Scientist: The target is a DUF6888 domain-containing protein from Cyanophyceae.

Target sequence: MTVMPTESQMLKCIALCQVLSNCYRPIQLFRYDQERREIFLIAGEQGTIELTIFETGQWRYDVAET

Starting minibinder: HKKMSIENLKKAFITALKDMVENGNESLLKLVKELAKERKEDLEEEELADIFTAIIEQANENYGVDIEDPEEFAKEFVKEIYA

Predicted structure:
């Protein structure tokens, strides 16, 4: 049985990707984690922007440091 | 190496304003604020505030985001970019 993102997750993902792409941050990784029911994005030329979109369509923005 | 154009920033900002109105939170707008900081190196605070004021006026007219004082909103938004 295939688990799909919720409508809220899909709409938020589209909005986030539009913002990132318009701001010239390439999308380095896009993944849907079926176990957690979360969308995960890595963006930016250095891959430092990390976004998690929760089942409700709420999301979190993190900047990875190295 | 390339910074986003003003036109692309406009599109990102409008997307974030519509999201704020539709979803009742400013989280996407905060992301645009962070991404816009790359332009503070080549734009003055007043210049960017004027650009955002015009964008908000257009968004009120075209998308009904219903921001009462576009100039005040833009000045506060930009102030945080340059803080």
């Amino acid at each position: 049985m295939t688990v799909m993102p919720t409508e809220s997750q899909m709409l938020k993902c589209i909005a986030l990707c539009q913002v990132l792409s318009n701001c010239y941050r390439p999308i380095q990784l896009f993944r849907y984690d079926q176990e957690r029911r979360e969308i995960f994005l890595i963006a930016g030329e250095q891959g430092t922007i990390e976004l998690t979109i929760f089942e409700t369509g709420q999301w979190r923005y993190d900047v990875a440091e190295t | 190496h390339k910074k986003m154009s003003i036109e692309n920033l406009k599109k990102a900002f409008i997307t974030a304003l519509k999201d704020m109105v539709e979803n009742g939170n400013e989280s996407l707008l905060k992301l645009v604020k962070e991404l816009a900081k790359e332009r503070k190196e080549d734009l003055e605070e007043e210049e960017l505030a004027d650009i955002f004021t015009a964008i908000i006026e257009q968004a009120n007219e075209n998308y009904g985001v219903d921001i009462e004082d576009p100039e005040e909103f833009a000045k506060e938004f930009v102030k945080e970019i340059y803080a």

Every structure and change in binding described here is predicted, not measured.

The first substitution is Asp19Lys, in the binder's first helix, where the aspartate forms a salt bridge with target Lys12. Is this variant predicted to be a poorer binder than the starting sequence?

Colleague: Yes, a far poorer one, with no reliable bound structure. Replacing an attractive charge pair with two positive charges probably causes repulsion.

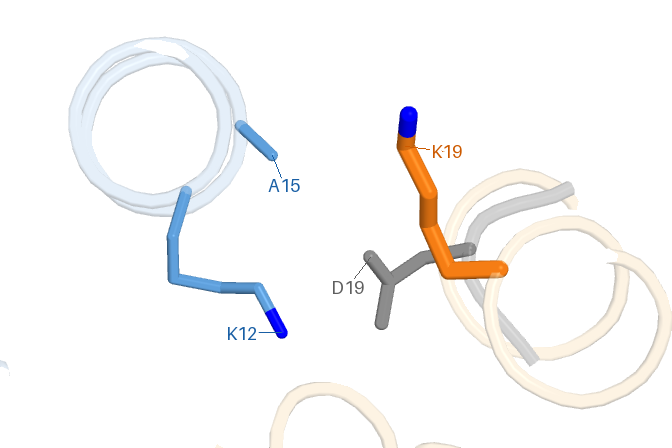
Asp19Lys beside target Lys12 and Ala15, with the old side chain gray, the new one orange and target residues blue. Each close-up shows one of several predicted models, with close polar atoms joined by dashes; the text goes by what most predictions agree on, which may be fewer bonds.

Scientist: Binder Leu35, in the second helix, rests against target Cys23 and Arg25. Weaker or stronger in the predictions: the binder with Leu35Glu?

Colleague: Weaker, and its placement on the target is uncertain. A carboxylate likely pays a price for shedding water where leucine packs comfortably.

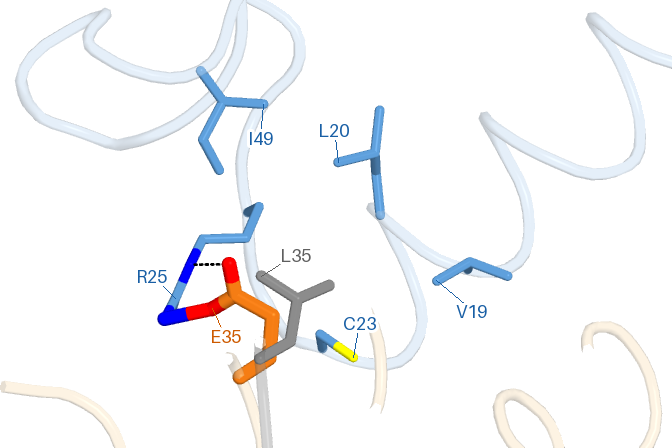
Leu35Glu among target Val19, Leu20, Cys23, Arg25 and Ile49.

Scientist: Ala12Leu+Asp19Leu+Leu35Met changes both those positions plus a first-helix alanine that touches target Val19. Does it gain or lose predicted affinity?

Colleague: It loses a great deal, and no dependable complex emerges. Removing the salt bridge or crowding target Val19 could contribute, but the three effects cannot be separated.

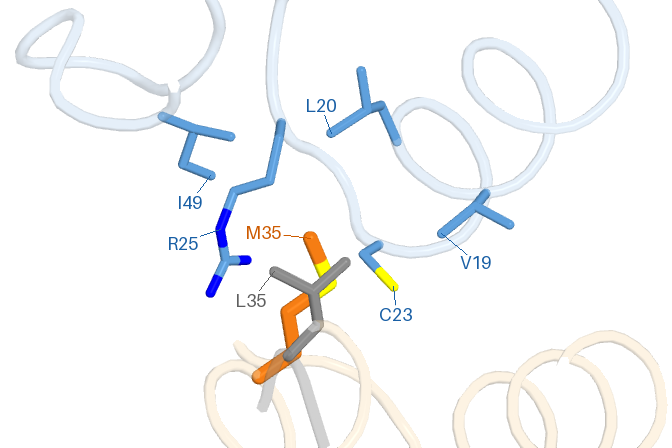
Leu35Met with target Val19, Leu20, Cys23, Arg25 and Ile49.

Scientist: Binder Leu28, in the second helix, contacts target Ala15, Leu16, Val19 and Trp59. Is Leu28Met expected to make a poorer binder?

Colleague: No, a far better one, and it becomes the parent sequence for the next design. Methionine keeps the same partners, although binder Leu31 loses touch with target Val19. The flexible, unbranched side chain may fit this hydrophobic patch more comfortably.

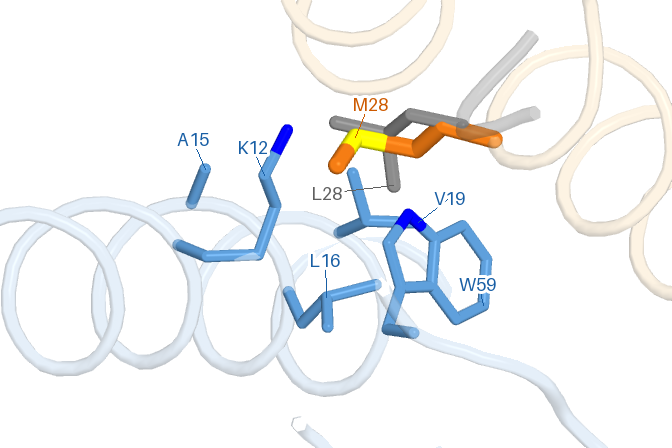
Leu28Met among target Lys12, Ala15, Leu16, Val19 and Trp59.

Scientist: Met4, in the binder's opening loop, lies against target Cys23 and Tyr24. Is modelled binding weaker or stronger with Met4Asn?

Colleague: Much weaker, with no trustworthy bound arrangement. Short, polar asparagine probably cannot replace methionine's nonpolar packing there.

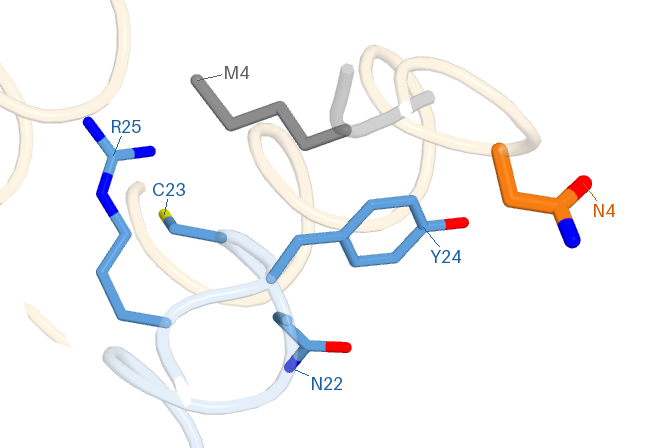
Met4Asn laid onto the earlier design's pose, with target Asn22, Cys23, Tyr24 and Arg25.

Scientist: Binder Ser27, in the second helix, sits against target Trp59. Explain whether Ser27Gln gains or loses predicted affinity compared with the parent sequence.

Colleague: It gains affinity and is carried forward. Glutamine keeps the packing and hydrogen-bonds to both the backbone and side chain of target Trp59. Its longer reach and its amide, which can donate and accept hydrogen bonds, likely allow this.

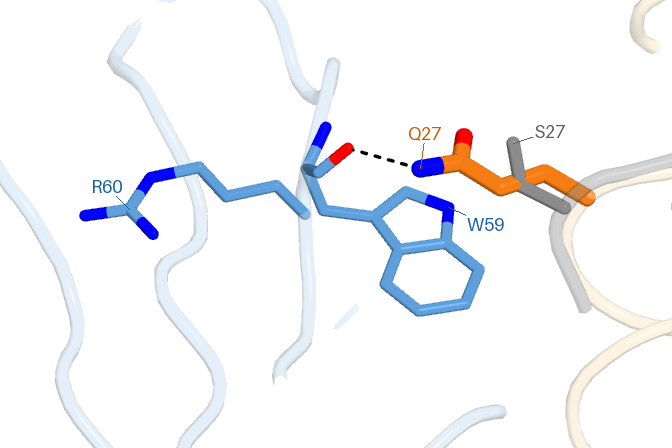
Ser27Gln beside target Trp59 and Arg60.

Scientist: Next is Lys11Asn+Val21Lys+Asn62Glu. In the binder's first helix, Lys11 grazes target Asn22, while Val21 has no lasting target contact, nor does Asn62 in its third helix. Is this computed to be a poorer binder?

Colleague: No, a better one, and all three substitutions join the parent sequence. Binder Asn11 hydrogen-bonds to target Asn22, while the other two still have no steady partner. Binder Thr15 and Asn23 gain hydrogen bonds to target Gln18 and Lys12, respectively, and binder Leu31 regains target Val19. The added polar contacts may help, but no single substitution can take the credit.

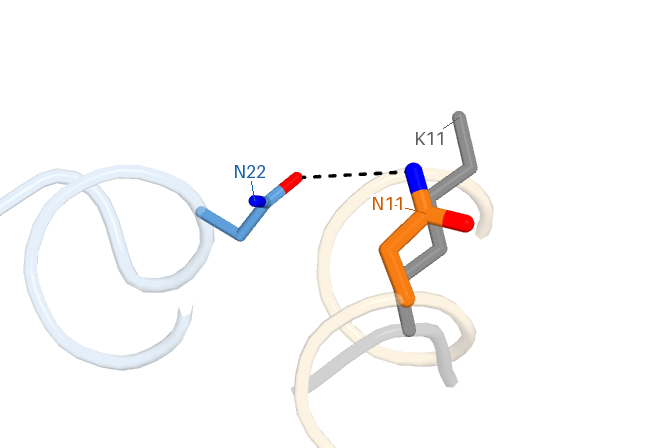
Lys11Asn beside target Asn22.

Scientist: Binder Glu34, in the second helix, only brushes target Tyr61. Weaker or stronger, as predicted: the binder with Glu34Leu?

Colleague: Weaker. Leucine settles against target Tyr61 and Val63, and binder Asn8 gains a hydrogen bond to target Asn22. However, binder Ala12 and Leu31 leave target Val19, and binder Arg39 loses its hydrogen bond to the backbone of target Tyr24. New packing at the edge seems to cost more valuable contacts.

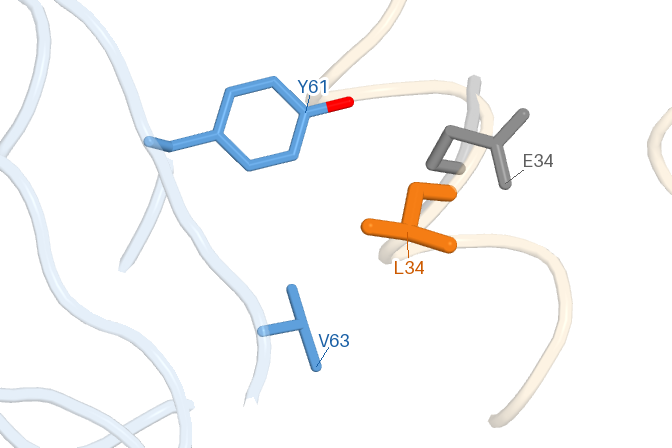
Glu34Leu beside target Tyr61 and Val63.

Scientist: Ser5, in the binder's opening loop, hardly reaches target Tyr24. Does Ser5Val gain or lose computed affinity?

Colleague: It loses affinity. Valine packs against that tyrosine, but binder Lys2 no longer does. Binder Met4 also leaves target Cys23, and binder Asn23 loses its hydrogen bond to target Lys12. A hydrophobic residue here may rearrange the loop at its neighbours' expense.

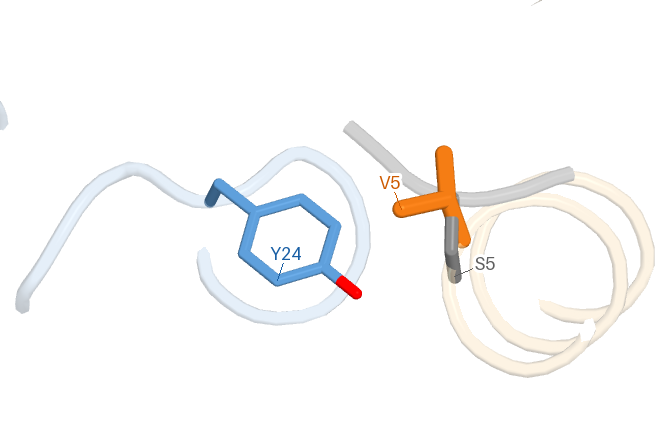
Ser5Val beside target Tyr24.

Scientist: Binder Leu35 now contacts target Leu20, Cys23 and Arg25, and its backbone hydrogen-bonds to that arginine. Is the Leu35Phe variant predicted to be a poorer binder?

Colleague: Yes, a poorer one. The ring also reaches target Val19 and Ile49, but the backbone hydrogen bond disappears. So do the bonds from binder Thr15 and Asn23, and binder Leu31's contact with target Val19. The extra bulk probably disturbs how the helices sit.

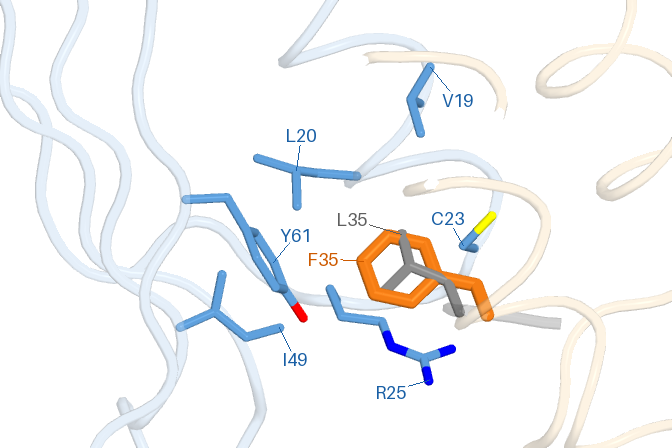
Leu35Phe among target Val19, Leu20, Cys23, Arg25, Ile49 and Tyr61.

Scientist: His1, at the binder's tip, skims target Glu45. Weaker or stronger: expected binding with His1Ser?

Colleague: Neither, so the parent sequence stays. Serine makes no persistent contact, suggesting that histidine's glancing one contributes little.

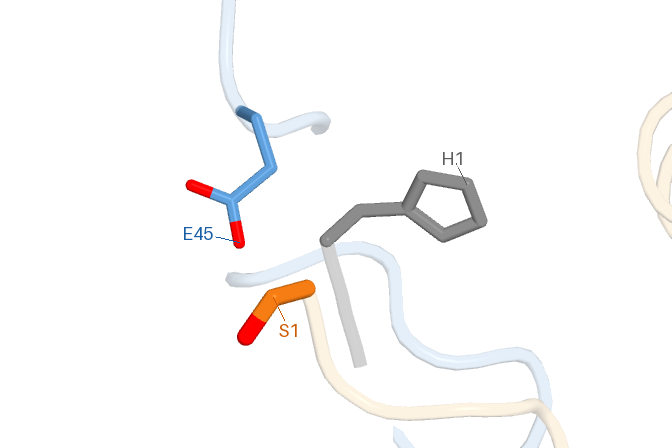
His1Ser with target Glu45.

Scientist: Ser5Val+Lys30His+Ile51Ala combines the loop substitution near target Tyr24 with changes in the second and third helices, at positions lacking steady target contacts. Is predicted affinity gained or lost?

Colleague: It is lost. Binder Val5 again meets target Tyr24, and binder His30 grazes target Tyr61. Binder Leu9, Asn11 and Glu38 add contacts with target Cys23, Gln18 and Arg25, respectively. Yet the same contacts vanish as with Ser5Val alone, so the other substitutions apparently fail to compensate.

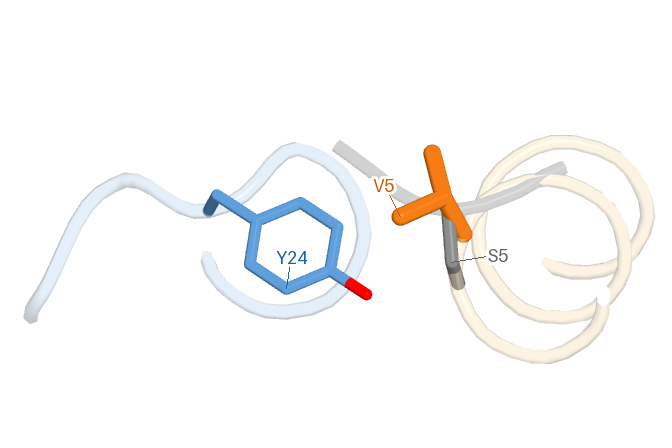
Ser5Val, from the combined design, beside target Tyr24.

Scientist: Binder Leu9, in the first helix, lightly touches target Asn22 and Cys23. Binder Ala12 meets target Val19, and binder Met28 covers the hydrophobic patch. Weaker or stronger in the model: Leu9Ile+Ala12Phe+Met28Val?

Colleague: Much weaker, and the binder cannot be placed with confidence. Phenylalanine may crowd the interface while valine underfills the patch, though this design isolates neither effect.

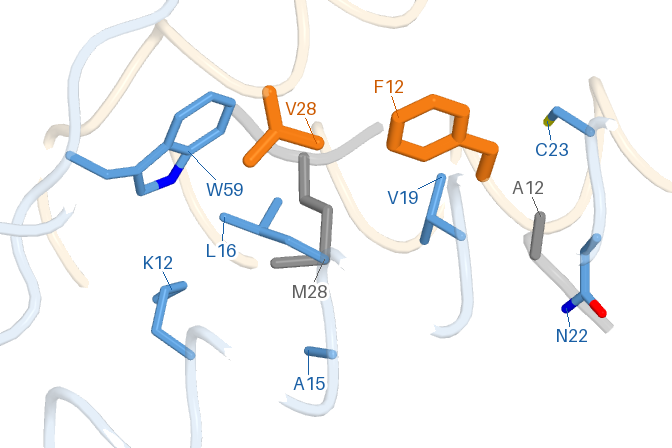
Met28Val and Ala12Phe with target Lys12, Ala15, Leu16, Val19, Asn22, Cys23 and Trp59.

Scientist: Leu35Gln replaces the leucine lying against target Leu20, Cys23 and Arg25. Explain whether it gains or loses modelled affinity.

Colleague: It loses heavily. Glutamine adds a hydrogen bond to target Arg25, and binder Asn8 and Glu34 add others to target Asn22 and Tyr61. But contact with target Leu20 goes, as do binder Glu38's salt bridge with target Arg25 and binder Arg39's bond to target Tyr24. Together with the glutamate and phenylalanine results, this suggests that both leucine's nonpolar character and its shape matter.

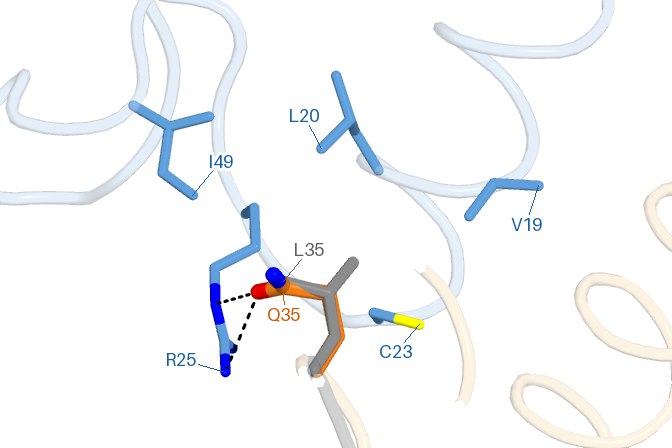
Leu35Gln among target Val19, Leu20, Cys23, Arg25 and Ile49.

Scientist: Glu34Val replaces the glutamate that brushes target Tyr61. Is it expected to make a poorer binder than the parent sequence?

Colleague: No, a roughly equivalent one, and it is not kept. Valine also just brushes that tyrosine. The charge seems dispensable, and valine, unlike leucine, leaves the other contacts intact.

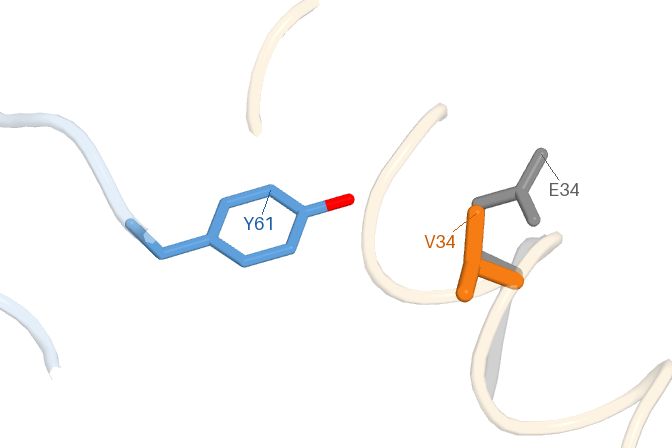
Glu34Val beside target Tyr61.

Scientist: Binder Leu31, in the second helix, spans target Val19, Trp59 and Tyr61. Weaker or stronger: predicted binding with Leu31Val?

Colleague: Much weaker. Valine keeps both aromatic partners but misses target Val19. Binder Arg39 loses its bond to target Tyr24, although binder Asn8 gains one to target Asn22. The shorter side chain probably leaves a gap, and valine also suits helices less well.

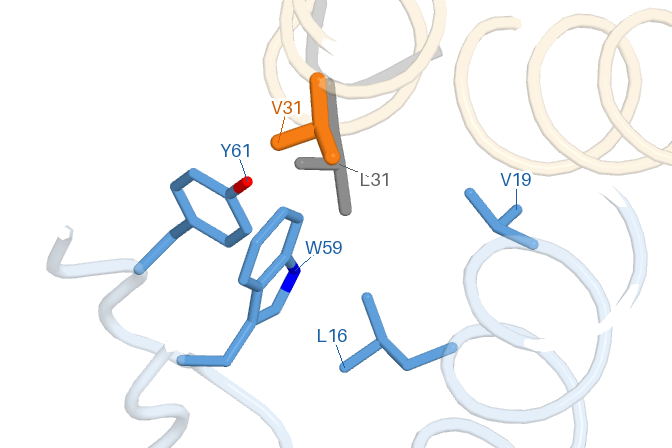
Leu31Val among target Leu16, Val19, Trp59 and Tyr61.

Scientist: Ser5Leu changes the loop serine that skims target Tyr24. Does it gain or lose expected affinity?

Colleague: It loses a great deal. Leucine lies against the tyrosine, and binder Glu38 adds packing against target Arg25. However, binder Lys2 and Arg39 lose their interactions with target Tyr24, and binder Met4 leaves target Cys23. As with valine, the new contact appears to displace better ones.

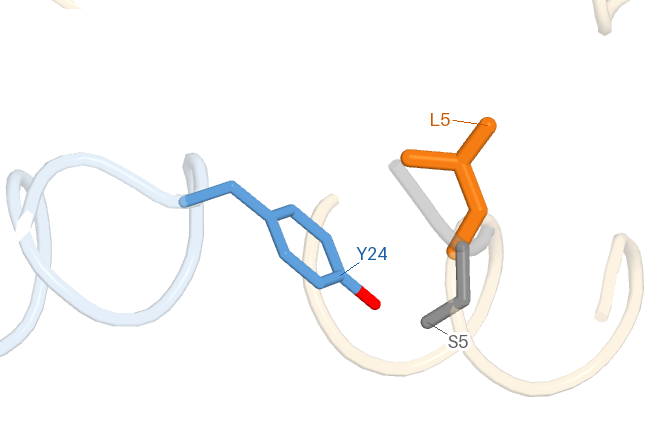
Ser5Leu beside target Tyr24.

Scientist: Ser5Phe puts an aromatic ring at that same position by target Tyr24. Is it modelled as a poorer binder?

Colleague: Yes, poorer than the parent sequence. Phenylalanine and binder Arg39 both pack against the tyrosine, but the same interactions disappear as with leucine, again suggesting a disturbed loop. The contacts do not explain why leucine fares worse.

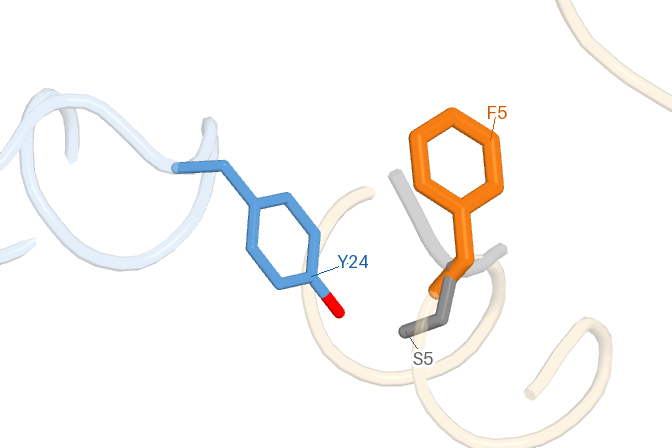
Ser5Phe beside target Tyr24.

Scientist: Binder Ala12 rests its methyl group on target Val19. Weaker or stronger, by prediction: the binder with Ala12Phe alone?

Colleague: Much weaker. The ring contacts target Val19 and Cys23, and the binder shifts. Binder Gln27 reaches target Arg60 and, along with binder Lys30, hydrogen-bonds to the backbone of target Tyr61. Meanwhile, binder Asn8 loses its hold on target Asn22 and Tyr24. There is probably no room for a ring in the original arrangement.

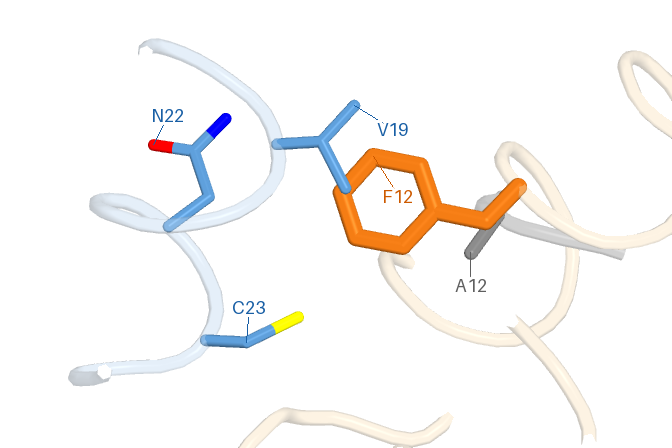
Ala12Phe with target Val19, Asn22 and Cys23, the old binder laid onto the new pose.

Scientist: Which design is best overall?

Colleague: The one carrying Lys11Asn+Val21Lys+Ser27Gln+Leu28Met+Asn62Glu. It is predicted to bind far better than the starting sequence, and its interface is modelled with confidence.

Final sequence: HKKMSIENLKNAFITALKDMKENGNEQMLKLVKELAKERKEDLEEEELADIFTAIIEQANEEYGVDIEDPEEFAKEFVKEIYA

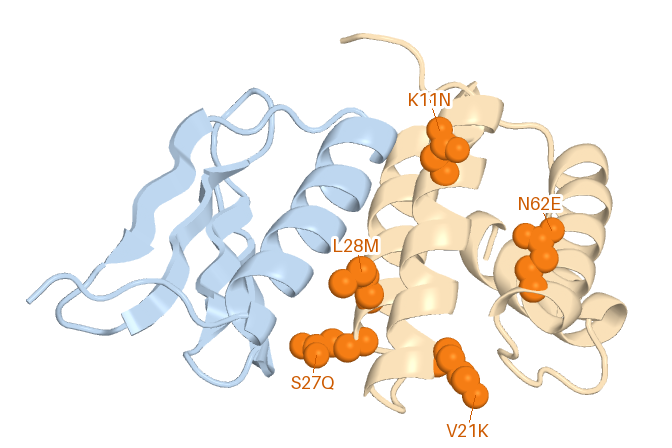
The final complex, with the target pale blue, the binder pale orange and side chains that differ from the start as orange spheres.

Scientist: What does this target want from a binder?

Colleague: The predictions favor closely fitted nonpolar side chains over the surface around target Val19, Leu20, Cys23 and Trp59. On the binder, that means methionine at 28, leucine at 31 and 35, a small alanine at 12 and methionine at loop position 4.

Around that core, they favor matched polar partners: binder Asp19 opposite target Lys12, and binder Gln27 bonding to target Trp59. The best design also pairs binder Asn8, Asn11 and Glu38 with target Tyr24, Asn22 and Arg25, respectively, though none of those binder residues is tested alone. Binder positions 1 and 34 tolerate serine and valine, respectively, without benefit.

The predictions disfavor a positive charge at binder position 19, a ring at 12, a short polar residue at 4, a shorter side chain at 31, and polar or aromatic replacements at 35. They also disfavor hydrophobic residues at 5 and leucine at 34, where new packing comes at the cost of existing contacts.